The target is a RusA family crossover junction endodeoxyribonuclease from Clostridia.

Target sequence: MKKAKFTVYGEPKGKGRPRFNTKTGHAITPKDTVSYENLVKLEWQTTYGTENFPKEAMLDMRIKAYYRIPKSASKKKRAAMLAGEIRPTKKPDMDNVVKIIADSLNNLAYYDDTQIVDCQCRKFYSENPRVEVTIINLSEEE

Starting minibinder sequence: SVRAEAKRLLSEEMRRLFEAGSPDAEREIWNALLRFYKEYKDKMSDREVFSAFTELSKLYQELVEAVRERRRRAQ

This is the structural model for those sequences.
Amino acid sequence: MKKAKFTVYGEPKGKGRPRFNTKTGHAITPKDTVSYENLVKLEWQTTYGTENFPKEAMLDMRIKAYYRIPKSASKKKRAAMLAGEIRPTKKPDMDNVVKIIADSLNNLAYYDDTQIVDCQCRKFYSENPRVEVTIINLSEEE
Amino acid sequence: SVRAEAKRLLSEEMRRLFEAGSPDAEREIWNALLRFYKEYKDKMSDREVFSAFTELSKLYQELVEAVRERRRRAQ
């Protein structure tokens, strides 16, 4: 497989920090994070089934995260956001968006996200919040 | 609505798969969720997809945790 592309609909989510239960010693992952991870996996499997990138492939991961335009935005500000002149400077942070996508695809799209040697994440506003993911196999000529 | 009824029926199926006690329950519950996603993802708006599957994912996680706990207690 040279290239994969899919979209996860909904507002971008980031990897939540595990909470520590001092009584049990167990880490607790926020449920919204787990729900989003399952959505990423469902979208991958819907598009690619059991297909994946080879274990030793060098991968380039490219992410476009589309954030919801606030309802409070003025007409002028909304137009600037749609044109890409105003871009999101709010949570979830870029690194957490990358982490939740990459972690969700371990043992599914690829064996391990250590295979990702190039990464690009760009944040935009949109009327249709979503995360677009492209994975390119740099180890394959086509 | 038809989509709300379909979501309710899936929730019932996932619970039935848990109650059946199969050693493959976790996989069977996931496959039920995946089948529903494949059928309905293109019949819903982006907001509906996110909302519906956030709720169904919470149920999935609860049932899988229960499956794993049941397995540990049987050992």

Every structure described here, like every gain, loss or neutral effect, is computed rather than measured.

## Lys58Asp

Lys58, in the binder's third helix, only grazes target Asp32 and Ser35. For the Lys58Asp variant, we would expect stronger binding than for the starting sequence. The aspartate rests against target Lys31 and hydrogen-bonds to Ser35, so a short acidic side chain plausibly suits this spot. The variant becomes the parent sequence, on which further mutations are made.

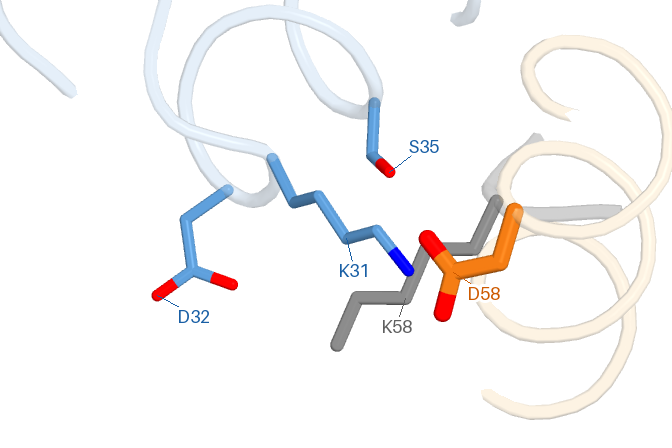
Lys58Asp, with the old side chain in gray, the new one in orange, and target Lys31, Asp32 and Ser35 in blue. Here and below, any dashes link polar atoms that lie close in one sampled model; the discussion ignores those that don't recur across predictions.

## Ser57Asn

Binder Ser57 lies against target Ser35 and hydrogen-bonds to Asn38. Of the parent sequence and the Ser57Asn variant, the better predicted binder is the parent. Asparagine hydrogen-bonds to both target residues, but binder Asp58 loses its own bond to Ser35, suggesting that the neighbors compete. Serine stays.

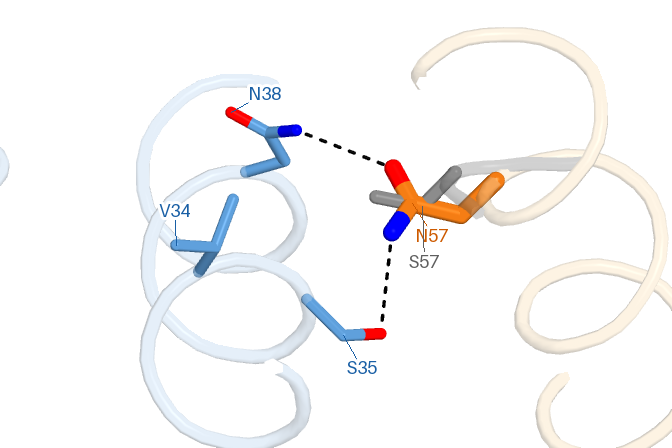
Ser57Asn beside target Val34, Ser35 and Asn38.

## Tyr37Leu

Tyr37, in the binder's second helix, contacts target Leu39, Leu42 and Glu43, hydrogen-bonding to the last. With Tyr37Leu in place, modelled binding is far weaker than for the parent sequence. Leucine meets target Leu42 and Thr46 but has no polar group for Glu43, a likely part of the cost. Tyrosine is retained.

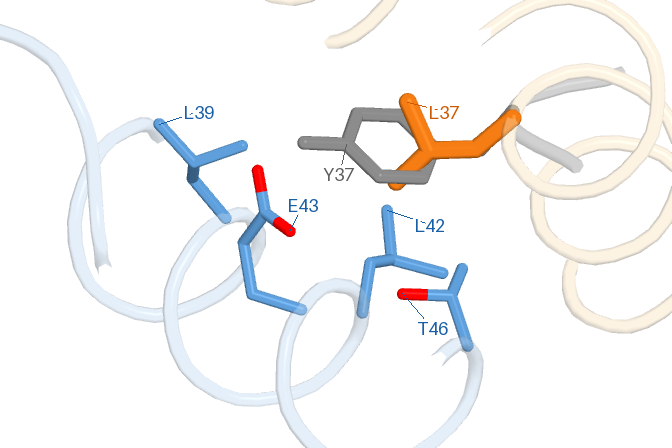
Tyr37Leu with target Leu39, Leu42, Glu43 and Thr46.

## Asp46Gly

Asp46, in the binder's third helix, sits against target Tyr9. Asp46Gly is predicted to make the binder hold its target better. Glycine hardly reaches Tyr9, so no new contact explains the gain, although removing the side chain may let nearby residues settle around the ring. The mutation joins Lys58Asp in the parent sequence.

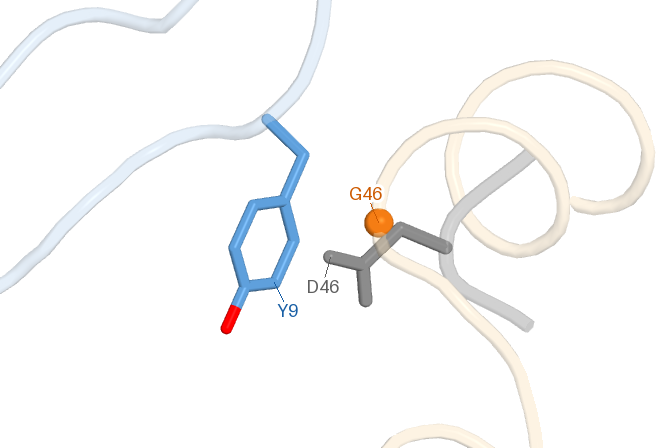
Asp46Gly next to target Tyr9.

## Leu17Ala

Leu17, in the binder's first helix, has no lasting contact with the target. Computation gives much weaker binding for Leu17Ala, and the parent sequence stands. Alanine makes no contact either, but binder Phe50 loses target Tyr9, Gly10 and Leu39, while binder Tyr37 and Phe53 gain contacts with the target's leucines. Leu17 may support the helical bundle that positions the interface.

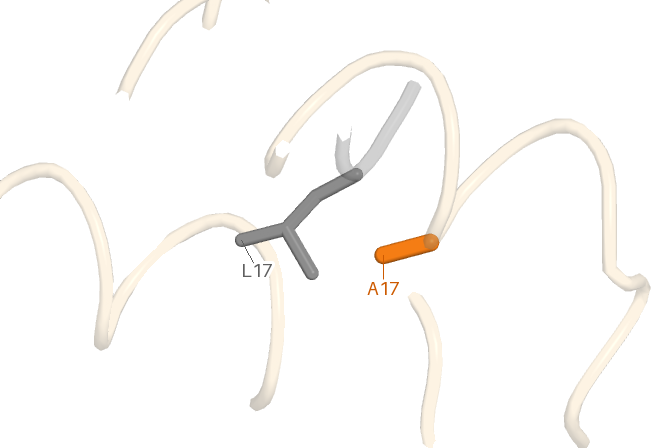
Leu17Ala, with no target residue near enough to be drawn.

## Asp58Lys

Binder Asp58 hydrogen-bonds to target Ser35, and Asp58Lys restores the starting residue. We would expect this variant to bind on par with the parent sequence. Lysine now forms a salt bridge with target Asp32, which may offset the lost bond. The earlier advantage of aspartate thus seems to depend on context, here changed by Gly46. Asp58 remains.

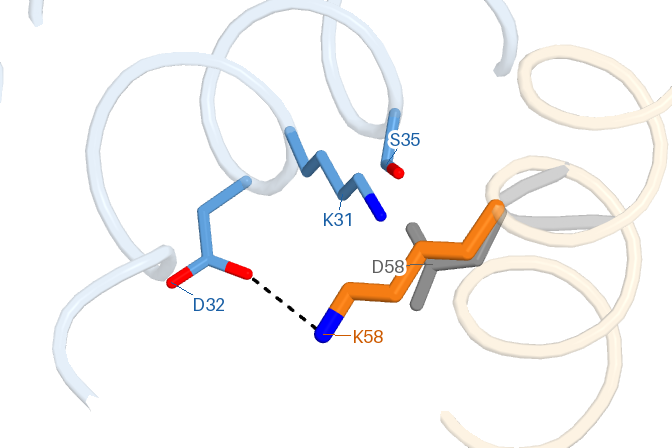
Asp58Lys with target Lys31, Asp32 and Ser35.

## Phe53Lys

Phe53, in the binder's third helix, only brushes target Leu39. Between the parent sequence and the Phe53Lys variant, the prediction favors the parent by a wide margin. Lysine finds no stable partner, the binder shifts on the target, and its Phe50 leaves target Tyr9 and Gly10. Phenylalanine, which is kept, probably supplies hydrophobic support that a charged residue cannot.

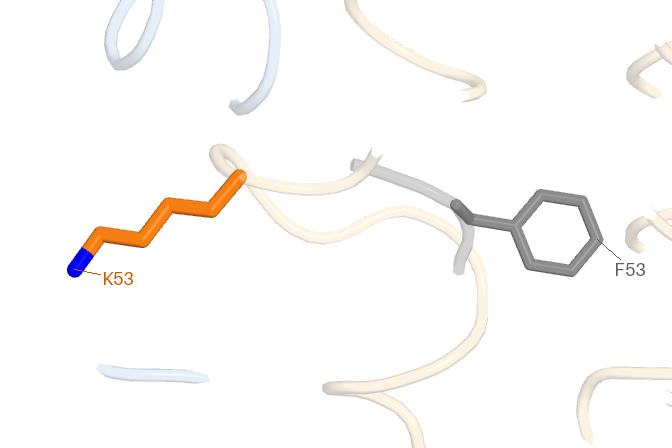
Phe53Lys, with the old binder superimposed on the new pose and no target residue close enough to draw.

## Tyr37Arg

Binder Tyr37 now touches target Leu42 and Glu43 and still hydrogen-bonds to the glutamate. With Tyr37Arg in place, predicted binding falls far below that of the parent sequence. Arginine contacts both residues and Thr46 and forms a salt bridge with Glu43, but binder Lys41 loses that same bridge. Binder Leu33 also parts from target Leu42, and Ser57 loses its bond to target Asn38. The new charge appears to displace an existing pair, and it is not carried forward.

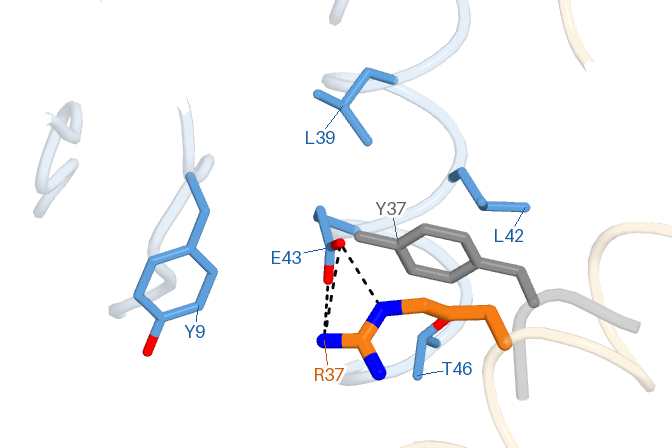
Tyr37Arg among target Tyr9, Leu39, Leu42, Glu43 and Thr46.

## Leu34Tyr and Ser57Asn

Binder Leu34 lies against target Leu42 and Gln45, while binder Ser57 touches target Ser35 and bonds to Asn38. Together, Leu34Tyr and Ser57Asn are predicted to make binding much worse, and neither is kept. Tyrosine adds target Thr46 to its contacts, and binder Lys41 gains hydrogen bonds to target Thr46 and Thr47. Asparagine, however, lacks the Asn38 bond and again replaces Asp58 as the partner of Ser35. That may contribute, but the share due to Leu34Tyr is unknown.

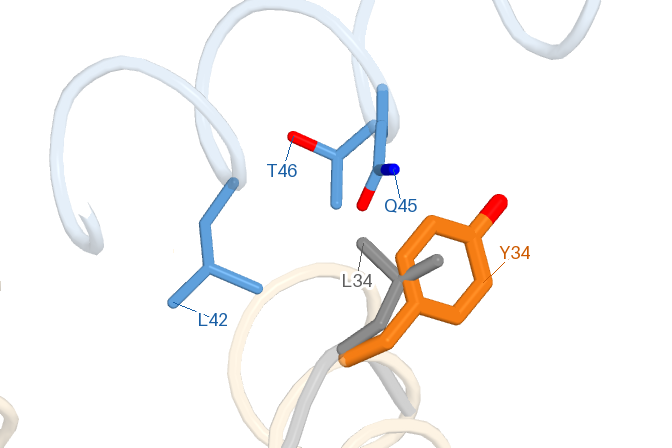
Leu34Tyr with target Leu42, Gln45 and Thr46.

## Leu33Ile

Leu33, in the binder's second helix, rests on target Leu42. The computed result for Leu33Ile is far weaker binding, so leucine stays. Isoleucine still touches Leu42, and the contacts do not explain the loss. Its branch next to the backbone may fit the helix less well.

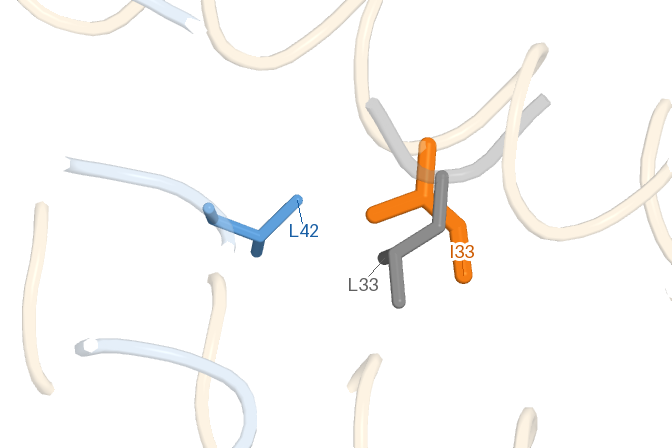
Leu33Ile beside target Leu42.

## Trp30Leu

Binder Trp30 spreads across target Asn38, Lys41, Leu42 and Gln45, with a hydrogen bond to Gln45. For the Trp30Leu variant, we would expect far weaker binding than for the parent sequence, which is retained. The variant cannot be placed reliably on the target, so its contacts are unknown. The broad indole ring and its NH donor probably anchor the binder on this target helix.

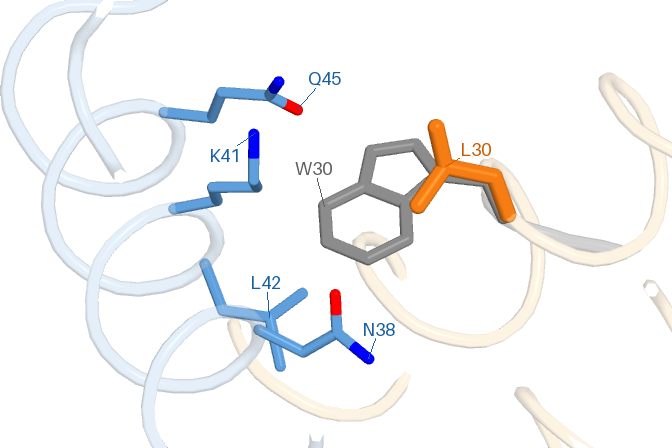
Trp30Leu, with the variant laid onto the earlier design's pose beside target Asn38, Lys41, Leu42 and Gln45.

## Tyr37Gln and Phe50Tyr

Binder Tyr37 engages target Leu42 and Glu43, and binder Phe50 nestles among target Tyr9, Gly10, Tyr36 and Leu39. Of the parent sequence and the variant carrying Tyr37Gln and Phe50Tyr, the parent is much the better predicted binder and stays. Glutamine touches target Leu42 and Thr46 and preserves the Glu43 hydrogen bond, while Tyr50 loses target Tyr36. Removing the ring at 37 or adding a hydroxyl at 50 could be responsible, and the two cannot be separated.

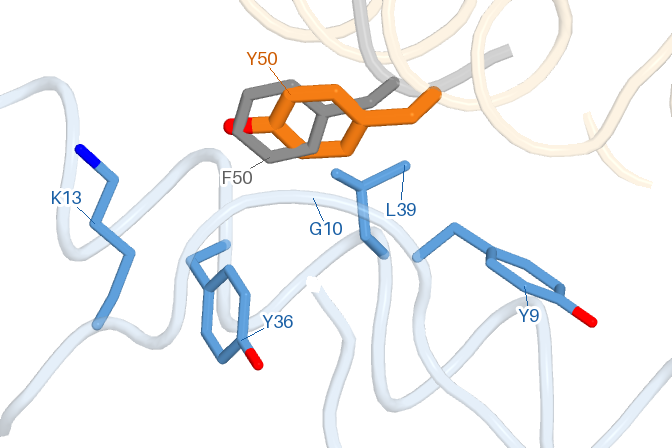
Phe50Tyr among target Tyr9, Gly10, Lys13, Tyr36 and Leu39.

## Glu62Asp

Glu62, in the binder's third helix, makes no persistent target contact. With Glu62Asp in place, modelled binding is about the same as for the parent sequence. Aspartate forms a salt bridge with target Lys31, but such a pair may gain little if it is exposed to water. The parent keeps Glu62.

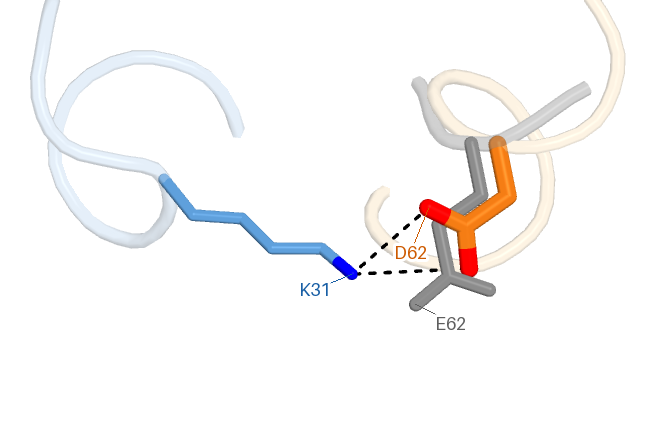
Glu62Asp near target Lys31.

## Leu34Lys

Leu34, in the binder's second helix, contacts target Leu42 and Gln45. Leu34Lys is predicted to make little difference to binding and is not adopted. Lysine keeps both contacts, presumably through the hydrocarbon part of its side chain. Hydrogen bonds also appear from binder Lys41 to target Thr46 and Thr47, and from binder Gln61 to target Ser35, without evident benefit.

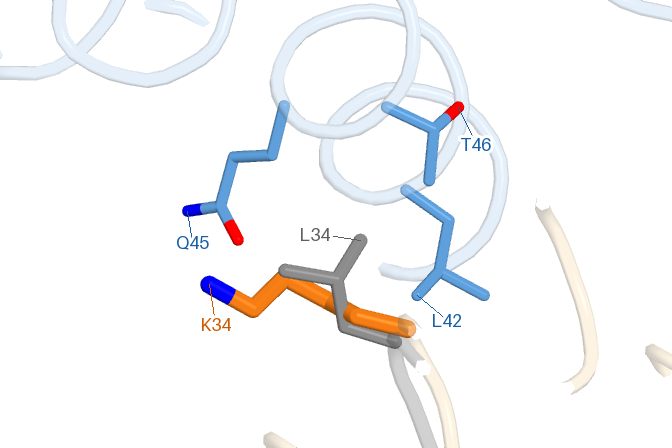
Leu34Lys with target Leu42, Gln45 and Thr46.

## Leu34Pro

Leu34Pro replaces the same binder leucine, which lies on target Leu42 and Gln45. Computation gives much weaker binding, leaving the parent sequence unchanged. Proline keeps Leu42 but loses Gln45. Unlike lysine, it lacks a backbone NH and probably distorts the helix carrying Trp30 and Tyr37.

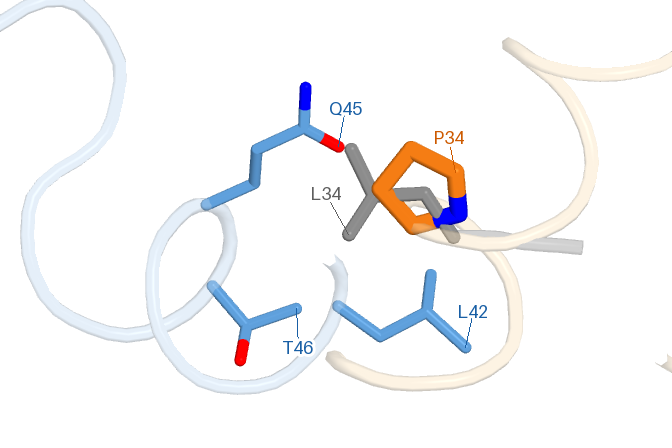
Leu34Pro beside target Leu42, Gln45 and Thr46.

## Tyr37Lys

Binder Tyr37 lies over target Leu42 and Glu43 and hydrogen-bonds to the latter. We would expect the Tyr37Lys variant to bind far more weakly than the parent sequence. Like arginine, lysine contacts target Leu42, Glu43 and Thr46 and takes over the Glu43 salt bridge from binder Lys41. A flexible cation seems a poor substitute for the phenol ring, and tyrosine stays.

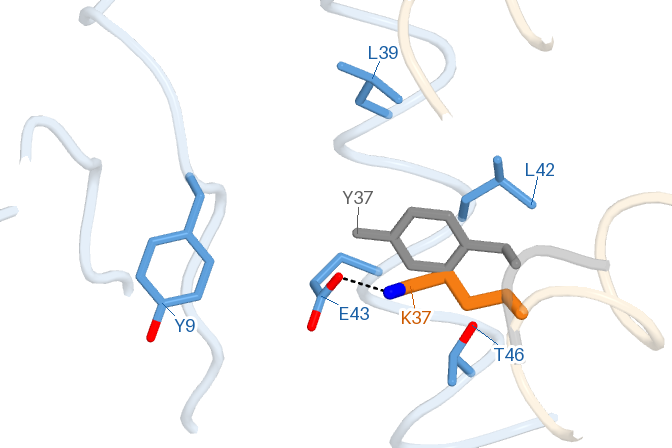
Tyr37Lys among target Tyr9, Leu39, Leu42, Glu43 and Thr46.

## Leu10Ala and Glu62Asp

Neither Leu10, in the binder's first helix, nor Glu62 is in steady contact with the target. Of the parent sequence and the variant with Leu10Ala and Glu62Asp, the better predicted binder is the variant, and both mutations are kept. Ala10 stays clear of the target, while Asp62 pairs with target Lys31. Binder Gln61 now leans on Lys31 and hydrogen-bonds to its backbone and to target Ser35. Since Glu62Asp alone is neutral, Leu10Ala probably contributes, by itself or in combination, perhaps by adjusting how the helices pack.

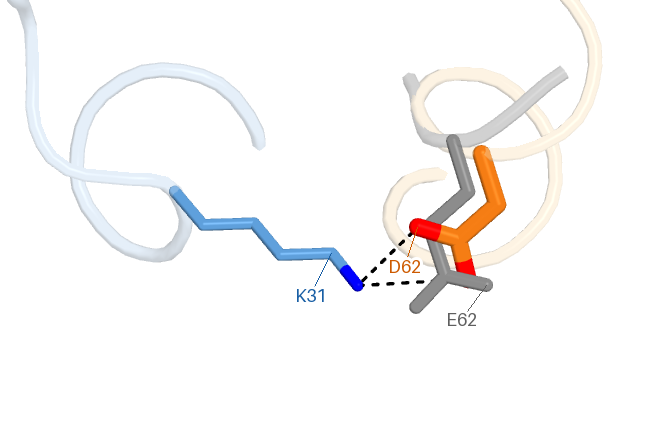
Glu62Asp in the double variant, beside target Lys31.

## The resulting design

The best design overall carries Leu10Ala, Asp46Gly, Lys58Asp and Glu62Asp. It is predicted to bind far better than the starting sequence, and its interface is modelled with confidence.

Final sequence: SVRAEAKRLASEEMRRLFEAGSPDAEREIWNALLRFYKEYKDKMSGREVFSAFTELSDLYQDLVEAVRERRRRAQ

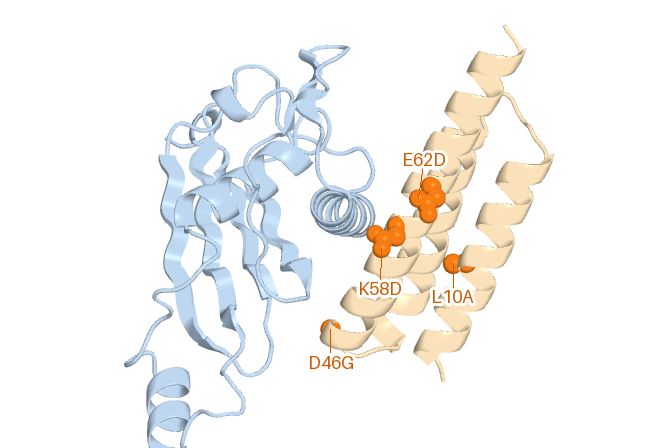
The final complex, with the target in pale blue, the binder in pale orange and the side chains that differ from the start as orange spheres.

## What the target asks of a binder

The predictions favor a second helix that surrounds target Leu42, with tryptophan at 30 bonding to target Gln45, leucine at 33, and tyrosine at 37 sharing target Glu43 with binder Lys41. Position 34 accepts leucine or lysine.

On the third helix, the favored design has glycine at 46, phenylalanine at 50 against target Tyr9, Gly10, Tyr36 and Leu39, and a small serine at 57 bonding to target Asn38. Binder Asp58, Gln61 and Asp62 form a polar patch around target Lys31 and Ser35, although lysine can serve at 58 and Asp62 accompanies a gain only alongside Ala10.

The predictions argue against leucine or a cation at 37, leucine at 30, isoleucine at 33, proline at 34 and asparagine at 57. They also favor leaving the binder's hydrophobic Leu17 and Phe53 intact, even though neither has a steady target contact in the final complex.